Designing a nanobody against a Helicobacter STAS domain protein

A phenylalanine on one of the target's helices offers its ring to the binder, with an aspartate on either side of it in the site. The target is a STAS domain-containing protein from an unclassified Helicobacter, possibly just one domain of it, and the binder is a nanobody. Nothing here is measured in the laboratory: all structures and effects on binding are computed predictions.

The target sequence: MEISTRLIENKAEILIIGVMNDYTEYLDMKNIIKSKIASDLGLVFYFVNSNSISSYILGYILKLKDIDKRNIDIIVSNAKLYNFLHSIDFDNFFDIKIKEYE

The starting nanobody: QVQLQESGGGLVQAGGSLRLSCAASGYTSSFPYTGWYRQAPGKEREFVAAILWGGTTYYADSVKGRFTISRDNAKNTVYLQMNSLKPEDTAVYYCAALDLGPNIQLYWGQGTQVTVSS

This is the structural model for those sequences.
């Protein structure tokens, strides 16, 4: 798994490449967001080349929205991952777009 | 094993009110969210409202201002207060809760019928 960040239109895009299956990867992402991204900046989670998202990451995204009151958008690279997020209602809580990654 | 049980459905005249309850049993862990859905005859199941663990709420546009979702953590129960009911609110109402355990999935209740007569 690789994580990178960039600033786009007053939002921080968090690009996540590959599968995030363990707690250590969740902690790494959490630390990046808490230490390197301003707390009032909107977040865009962009999942690339991933067939699944770990429950640690999903729970953290919900916490960021629900408790921290962050503006959060989600981009996924394929329809399979979009359909998974739809099956757990994330498209009712977040704007979710499909965008193929080059 | 998580079980969700809806109650509070029934027949009500247009303009009336009903309060639905969704009681959870099984595991004691908090769900990241619990929500209400409805399905009218011949239609797809549609989202109605949700409440997240921290209290954030969401509503379908068709019910905003008329329906209120709330939660009583001591009773492991989520409520849907439905006011200003219309005939088009007639449906089977289901509650659902997200489980972020080893198998990420929504648990569904059995449903409760709401019928709004004109």
């Amino acid at each position: 798994m690789e994580i990178s960040t960039r600033l786009i239109e007053n939002k921080a895009e968090i690009l996540i490449i590959g599968v995030m299956n363990d707690y250590t990867e969740y902690l790494d992402m959490k630390n990046i967001i808490k230490s390197k991204i301003a707390s009032d900046l909107g977040l865009v989670f962009y999942f690339v080349n991933s067939n699944s998202i770990s429950s640690y990451i999903l729970g953290y995204i919900l916490k960021l929205k629900d408790i921290d009151k962050r503006n959060i958008d989600i981009i996924v690279s394929n329809a399979k991952l979009y359909n998974f997020l739809h099956s757990i209602d994330f498209d009712n809580f977040f704007d979710i777009k499909i965008k193929e990654y080059e | 094993q998580v079980q969700l049980q809806e109650s509070g459905g029934g027949l009500v005249q247009a303009g009336g009110s009903l309060r639905l309850s969704c009681a959870a049993s099984g595991y004691t862990s908090s769900f990241p969210y619990t929500g209400w859905y409805r399905q009218a005859p011949g239609k797809e199941r549609e989202f109605v409202a949700a409440i997240l663990w921290g209290g954030t709420t969401y509503y379908a546009d068709s019910v905003k201002g008329r329906f209120t979702i709330s939660r009583d953590n001591a009773k492991n129960t989520v409520y849907l207060q439905m006011n200003s009911l219309k005939p088009e609110d007639t449906a089977v109402y289901y509650c659902a809760a997200l489980d972020l355990g080893p198998n990420i999935q929504l648990y569904w209740g059995q449903g409760t019928q709401v019928t709004v007569s004109s």

Residues are numbered sequentially along each chain, not by an antibody scheme. The phenylalanine is the target's Phe93, approached by the binder's CDR1 and CDR2. CDR2 also hydrogen-bonds to the target's Asp66, while CDR1 and the framework reach its Asp89. CDR3 lies across the target's Ser55, Leu58, Phe84 and Ile88. Each mutant changes one binder residue in the running best, which is initially the starting nanobody.

We begin with P32R in CDR1, where the proline only grazes the target's Leu62. The mutant ranks about level with the running best and is not kept. Arginine rests more fully against Leu62, and a backbone hydrogen bond to the target's Ser55 passes from the binder's Leu100 to Gly101. The extra contact apparently adds little.

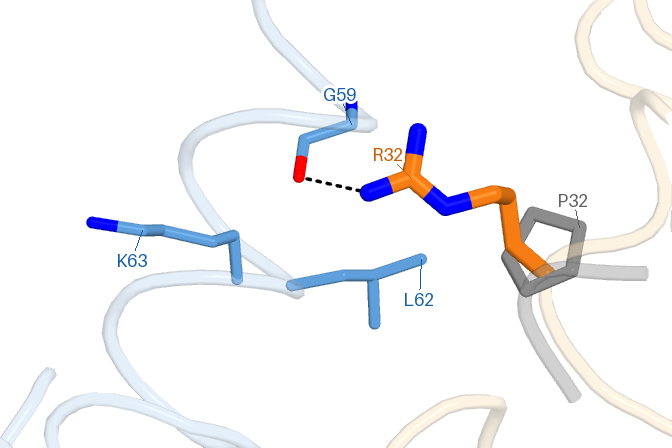
P32R near the target's Gly59, Leu62 and Lys63, with the old side chain gray, the new one orange and target residues blue. Dashes in these pictures mark polar contacts in a single prediction; only those that persist from model to model count as bonds in the text.

L52Y replaces a CDR2 leucine that lies against the target's Asp66 and Phe93. Predicted affinity is lower. Tyrosine keeps both neighbors and reaches the target's Leu62, but the binder's Tyr33 loses its close fit with the target's Asp89, and Leu100 its fit with Ser55. The larger ring may be accommodated at the expense of other contacts.

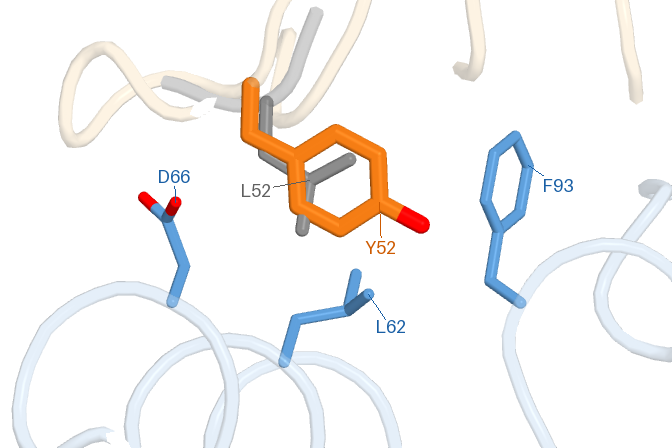
L52Y with the target's Leu62, Asp66 and Phe93.

In CDR3, Leu100 touches the target's Ser55 and Leu58 and makes a backbone hydrogen bond to Ser55. With L100Y, the modelled interaction gets weaker. The tyrosine lies against the target's Tyr56 and Gly59 instead, the binder shifts, and its framework Tyr37 loses a hydrogen bond to the target's Asp89. The ring probably cannot occupy the leucine's spot.

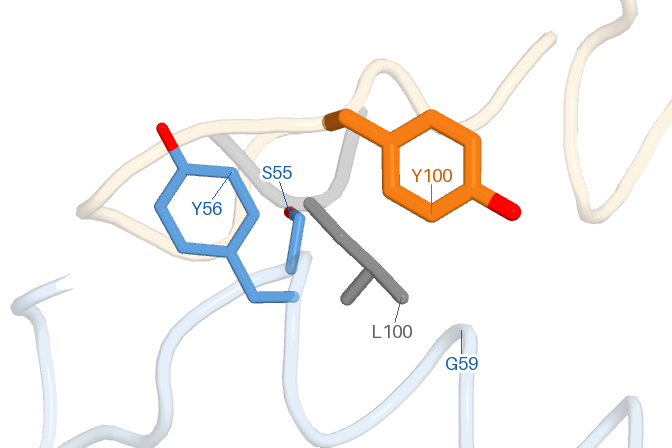
L100Y with the target's Ser55, Tyr56 and Gly59, the old binder overlaid on the new pose.

L100P puts proline in place of the same leucine beside the target's Ser55 and Leu58. This mutant is inferior by the score. Proline only skims the target's Ser55 and Tyr56, and the binder again moves, drawing its Phe47 away from the target's Asn92. Proline has a short reach, constrains the loop and lacks a backbone NH, any of which could contribute.

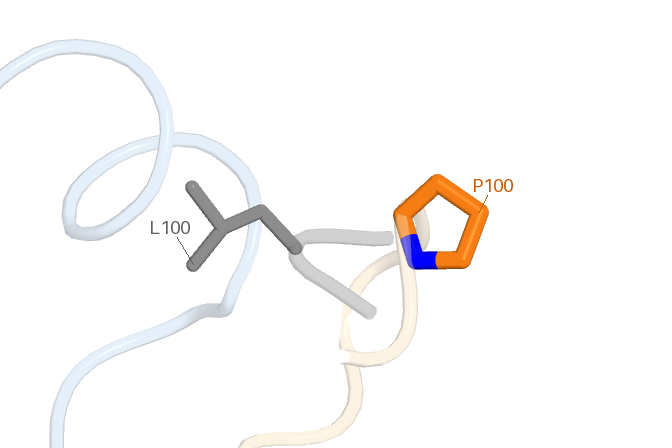
L100P, with the old binder overlaid on the new pose and no target residue near enough to draw.

Gly54 in CDR2 hydrogen-bonds through its backbone to the target's Asp66. The mutation G54L is computed to be strongly unfavorable. That bond survives and the leucine touches the target's Ile67, but the binder's Leu52 leaves the target's Phe93, and Leu100 lets go of Ser55. Glycine permits backbone angles that leucine resists, so the turn may depend on it.

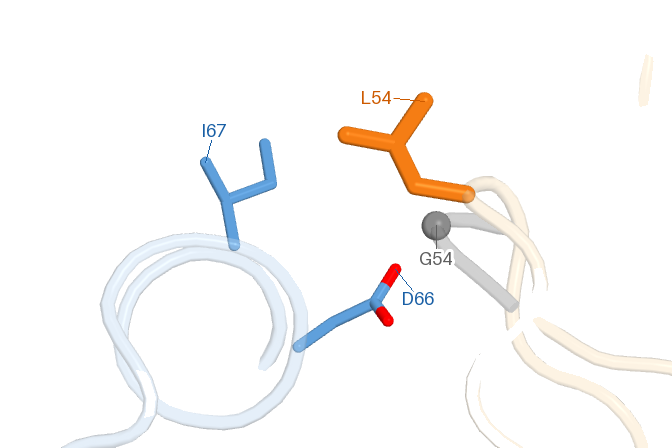
G54L beside the target's Asp66 and Ile67.

Y33N changes a CDR1 tyrosine that hydrogen-bonds to the target's Asp89 and Ile88 backbone while leaning on Asp89 and Phe93. The mutant ranks lower. Asparagine makes none of these contacts and only brushes the target's Leu62. Although polar, it seems too short to bridge the distance that tyrosine spans.

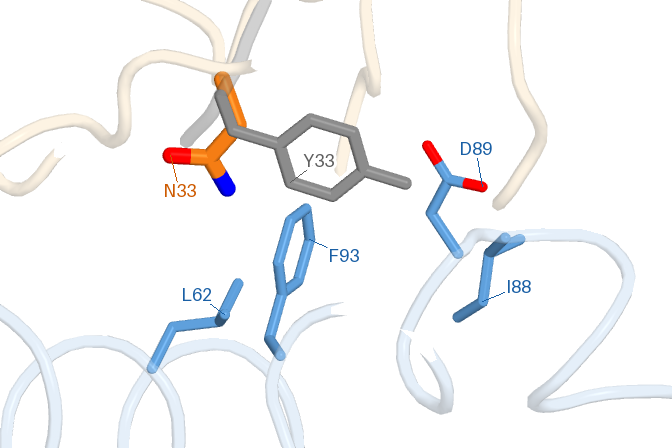
Y33N with the target's Leu62, Ile88, Asp89 and Phe93.

L100F returns to the CDR3 leucine that meets the target's Ser55 and Leu58. Predicted affinity falls. Phenylalanine settles against the target's Tyr26, Tyr56 and Gly59, while the binder's Tyr37 loses its bond to the target's Asp89, and Tyr33 its bond to the Ile88 backbone. The likeness to L100Y suggests that the ring, rather than tyrosine's hydroxyl, is the difficulty.

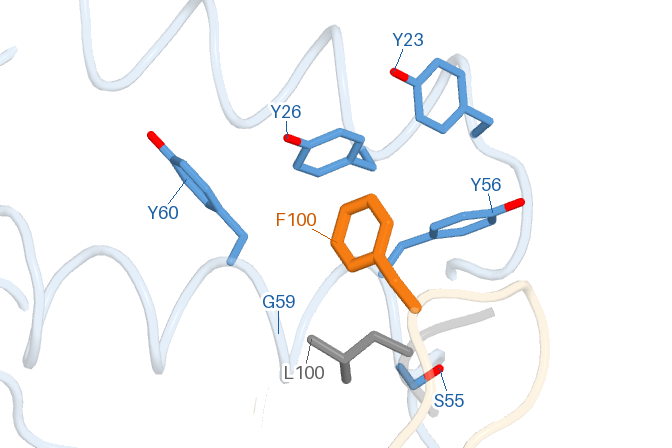
L100F among the target's Tyr23, Tyr26, Ser55, Tyr56, Gly59 and Tyr60, the old binder overlaid on the new pose.

Further along CDR3, Leu106 rests on the target's Ile88. L106E ranks far lower, and the prediction cannot place the binder reliably, so there are no new contacts to interpret. One plausible cause is that glutamate gives up a hydrophobic contact while bringing negative charge near the target's Asp89.

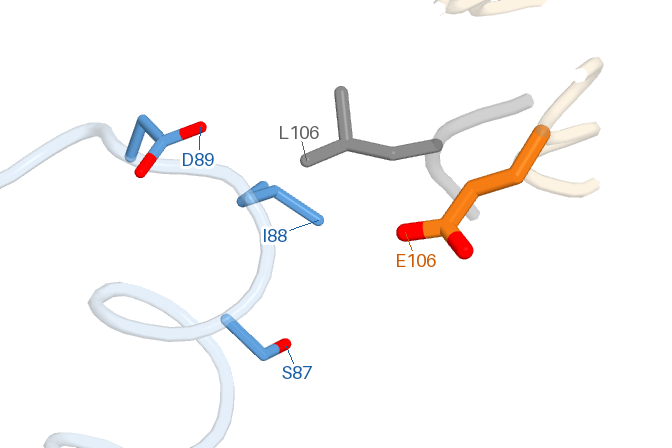
L106E near the target's Ser87, Ile88 and Asp89.

G101D adds an acidic side chain to a CDR3 glycine that lies just within reach of the target's Ser55. The modelled interaction becomes much weaker. Aspartate hardly engages Ser55 either, and farther away the binder's Tyr33 loosens from the target's Ile88 and Asp89, and Phe47 from Asn92. The local contacts do not explain so large a drop; the loop may need glycine's flexibility.

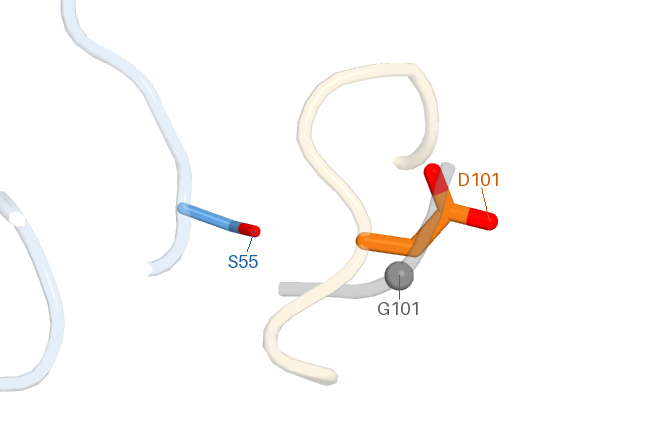
G101D next to the target's Ser55.

L52Q makes a polar residue of the CDR2 leucine that touches the target's Asp66 and Phe93. By the score, the mutant is inferior. Glutamine stays against Asp66 but loses Phe93 and forms no hydrogen bond with the target in return. Together with L52Y, this suggests a position suited to a nonpolar side chain of moderate size.

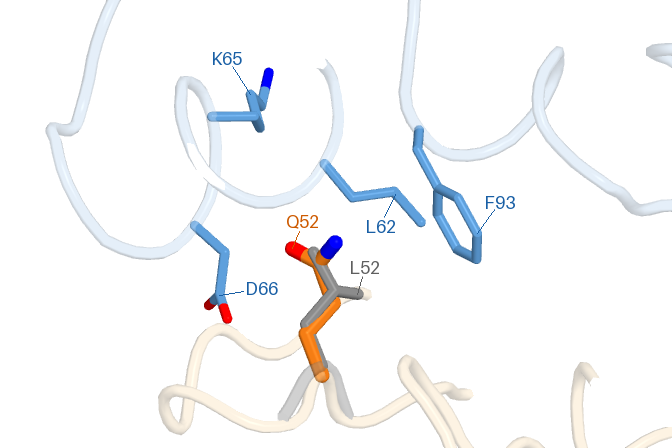
L52Q with the target's Leu62, Lys65, Asp66 and Phe93.

L100H tries histidine where leucine contacts the target's Ser55 and Leu58. Predicted affinity is much lower. Histidine lies against the target's Tyr56, while the binder's Tyr33 loosens from the target's Ile88 and Asp89, and Phe47 from Asn92. Like tyrosine, proline and phenylalanine, it fails to reach Leu58, so leucine's branched aliphatic shape probably matters. Histidine's polarity may add to the cost.

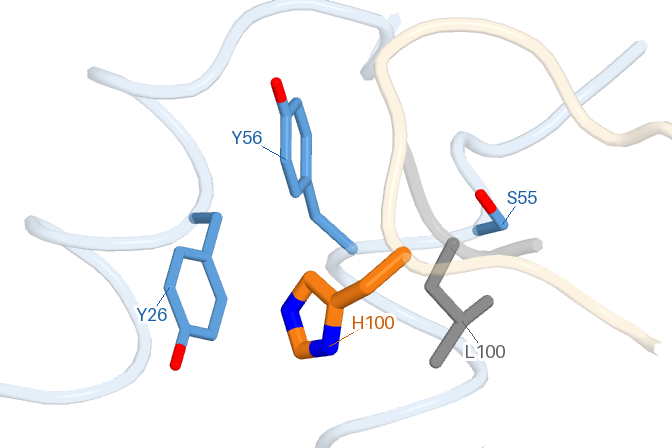
L100H with the target's Tyr26, Ser55 and Tyr56, the old binder overlaid on the new pose.

L106K substitutes lysine for the CDR3 leucine on the target's Ile88. The mutant is superior by the score and becomes the running best. Lysine forms a salt bridge with the target's Asp89, and the binder's Gly101 gains a backbone hydrogen bond to the target's Ser55, though Ile104 withdraws from Leu58 and Ile88. Lysine and glutamate both remove the leucine yet have opposite outcomes, which points to the charge facing Asp89 as the deciding feature.

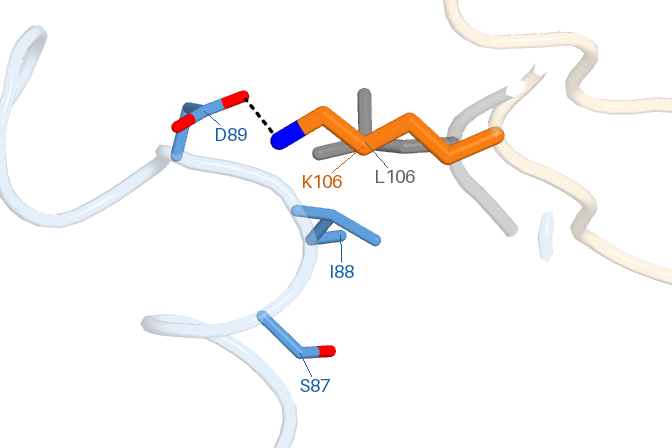
L106K near the target's Ser87, Ile88 and Asp89.

With Lys106 carried forward, Y33M replaces the CDR1 tyrosine that bonds to the target's Ile88 backbone and Asp89 and touches Phe93. The modelled interaction weakens. Methionine keeps contact with Asp89 and Phe93 but makes neither hydrogen bond. Asparagine offers polarity without reach and methionine reach without a hydroxyl, so tyrosine likely suits this position by supplying both.

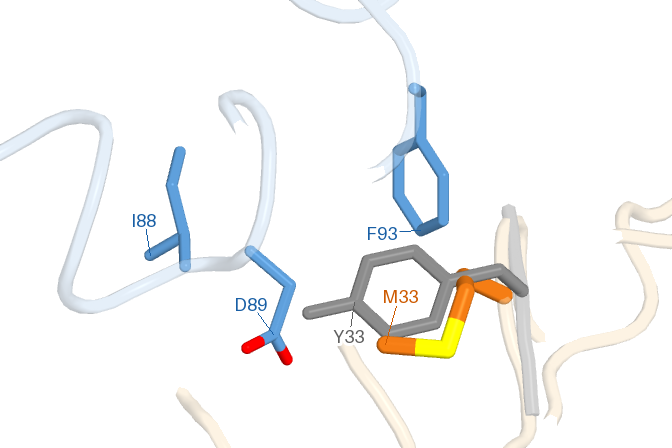
Y33M with the target's Ile88, Asp89 and Phe93.

Thr56 in CDR2 sits against the target's Asp66, hydrogen-bonding to its side chain and backbone and to the target's Lys69. T56A is computed to be unfavorable. Only the bond from the binder's backbone to Asp66 remains. Since the rest of the interface holds, the loss probably reflects the threonine side chain itself.

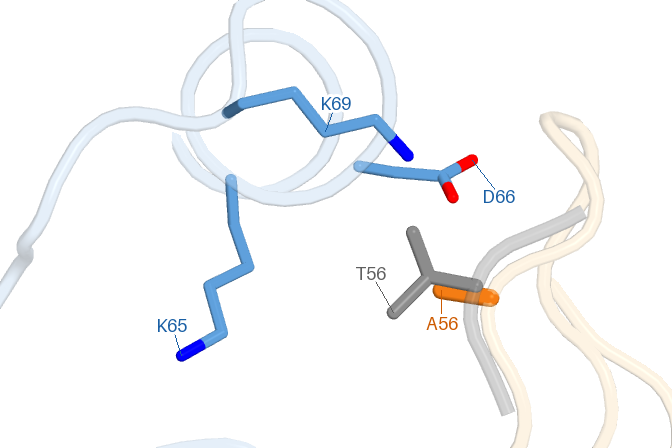
T56A with the target's Lys65, Asp66 and Lys69.

T56E puts glutamate in place of that threonine and its bonds to the target's Asp66 and Lys69. The mutant ranks far below the running best. Glutamate forms a salt bridge with Lys69, but it loses the hydroxyl's bonds and presses a negative charge against Asp66. Repulsion could explain why it fares worse than alanine. A salt bridge has to be judged along with the other charges around it.

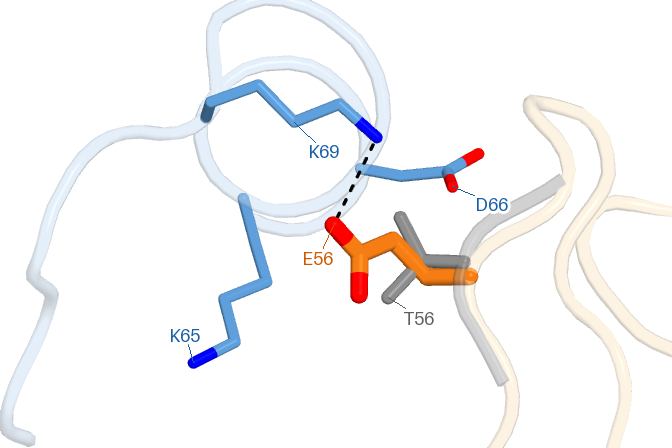
T56E with the target's Lys65, Asp66 and Lys69.

Y58N shortens a CDR2 tyrosine that, in the running best, lies against the target's Phe93. Predicted affinity is higher, and this mutant becomes the running best. Asparagine keeps the Phe93 contact and hydrogen-bonds to the backbone of the target's Asn92. The binder's Tyr33 trades its bonds to the target's Ile88 and Asp89 for one to Asn92, while Leu52 reaches the target's Leu62 and Thr56 reaches Phe93. The smaller side chain may let CDR2 settle closer, so the gain need not come from its own hydrogen bond alone.

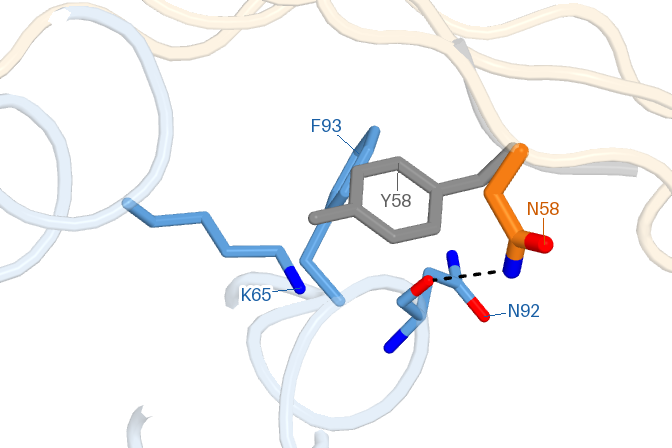
Y58N with the target's Lys65, Asn92 and Phe93.

On the binder carrying Lys106 and Asn58, W53Y changes a CDR2 tryptophan that touches the target's Ile67. The ranking is essentially unchanged, and tryptophan stays. Tyrosine leaves Ile67 and only grazes the target's Asp66, which suggests that the Ile67 contact contributes little.

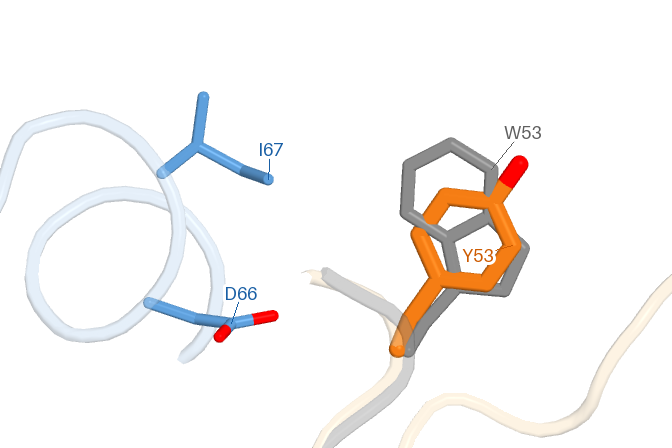
W53Y near the target's Asp66 and Ile67.

The best design overall carries L106K and Y58N. It ranks far higher than the starting nanobody, and its interface is predicted with confidence.

Its sequence: QVQLQESGGGLVQAGGSLRLSCAASGYTSSFPYTGWYRQAPGKEREFVAAILWGGTTNYADSVKGRFTISRDNAKNTVYLQMNSLKPEDTAVYYCAALDLGPNIQKYWGQGTQVTVSS

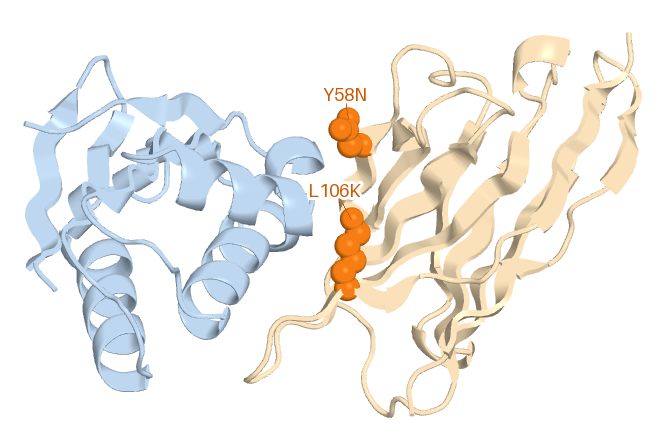
The final complex, with the target pale blue, the binder pale orange and the side chains changed by Y58N and L106K as orange spheres.

The predictions favor a binder that surrounds the target's Phe93 while satisfying the polar groups nearby. On the binder, that means a tyrosine at 33 for both reach and hydrogen bonding, a moderately sized nonpolar leucine at 52, and an asparagine at 58 that can bond to the backbone of the target's Asn92. The target's Asp66 is best met by the CDR2 backbone, with glycine at 54 and threonine's small hydroxyl-bearing side chain at 56. Its Asp89 is best met by the binder's Tyr37 and a positive lysine at 106. Over the target's Leu58 and Ser55, the predictions favor leucine at binder position 100 followed by glycine at 101.

They disfavor acidic residues at binder positions 56 and 106, which face the target's aspartates, and at 101. They also disfavor aromatic rings or proline at 100, a larger or more polar residue at 52, and a bulky side chain at 54. Positions 32 and 53 each tolerate the substitution tried, with no clear predicted gain.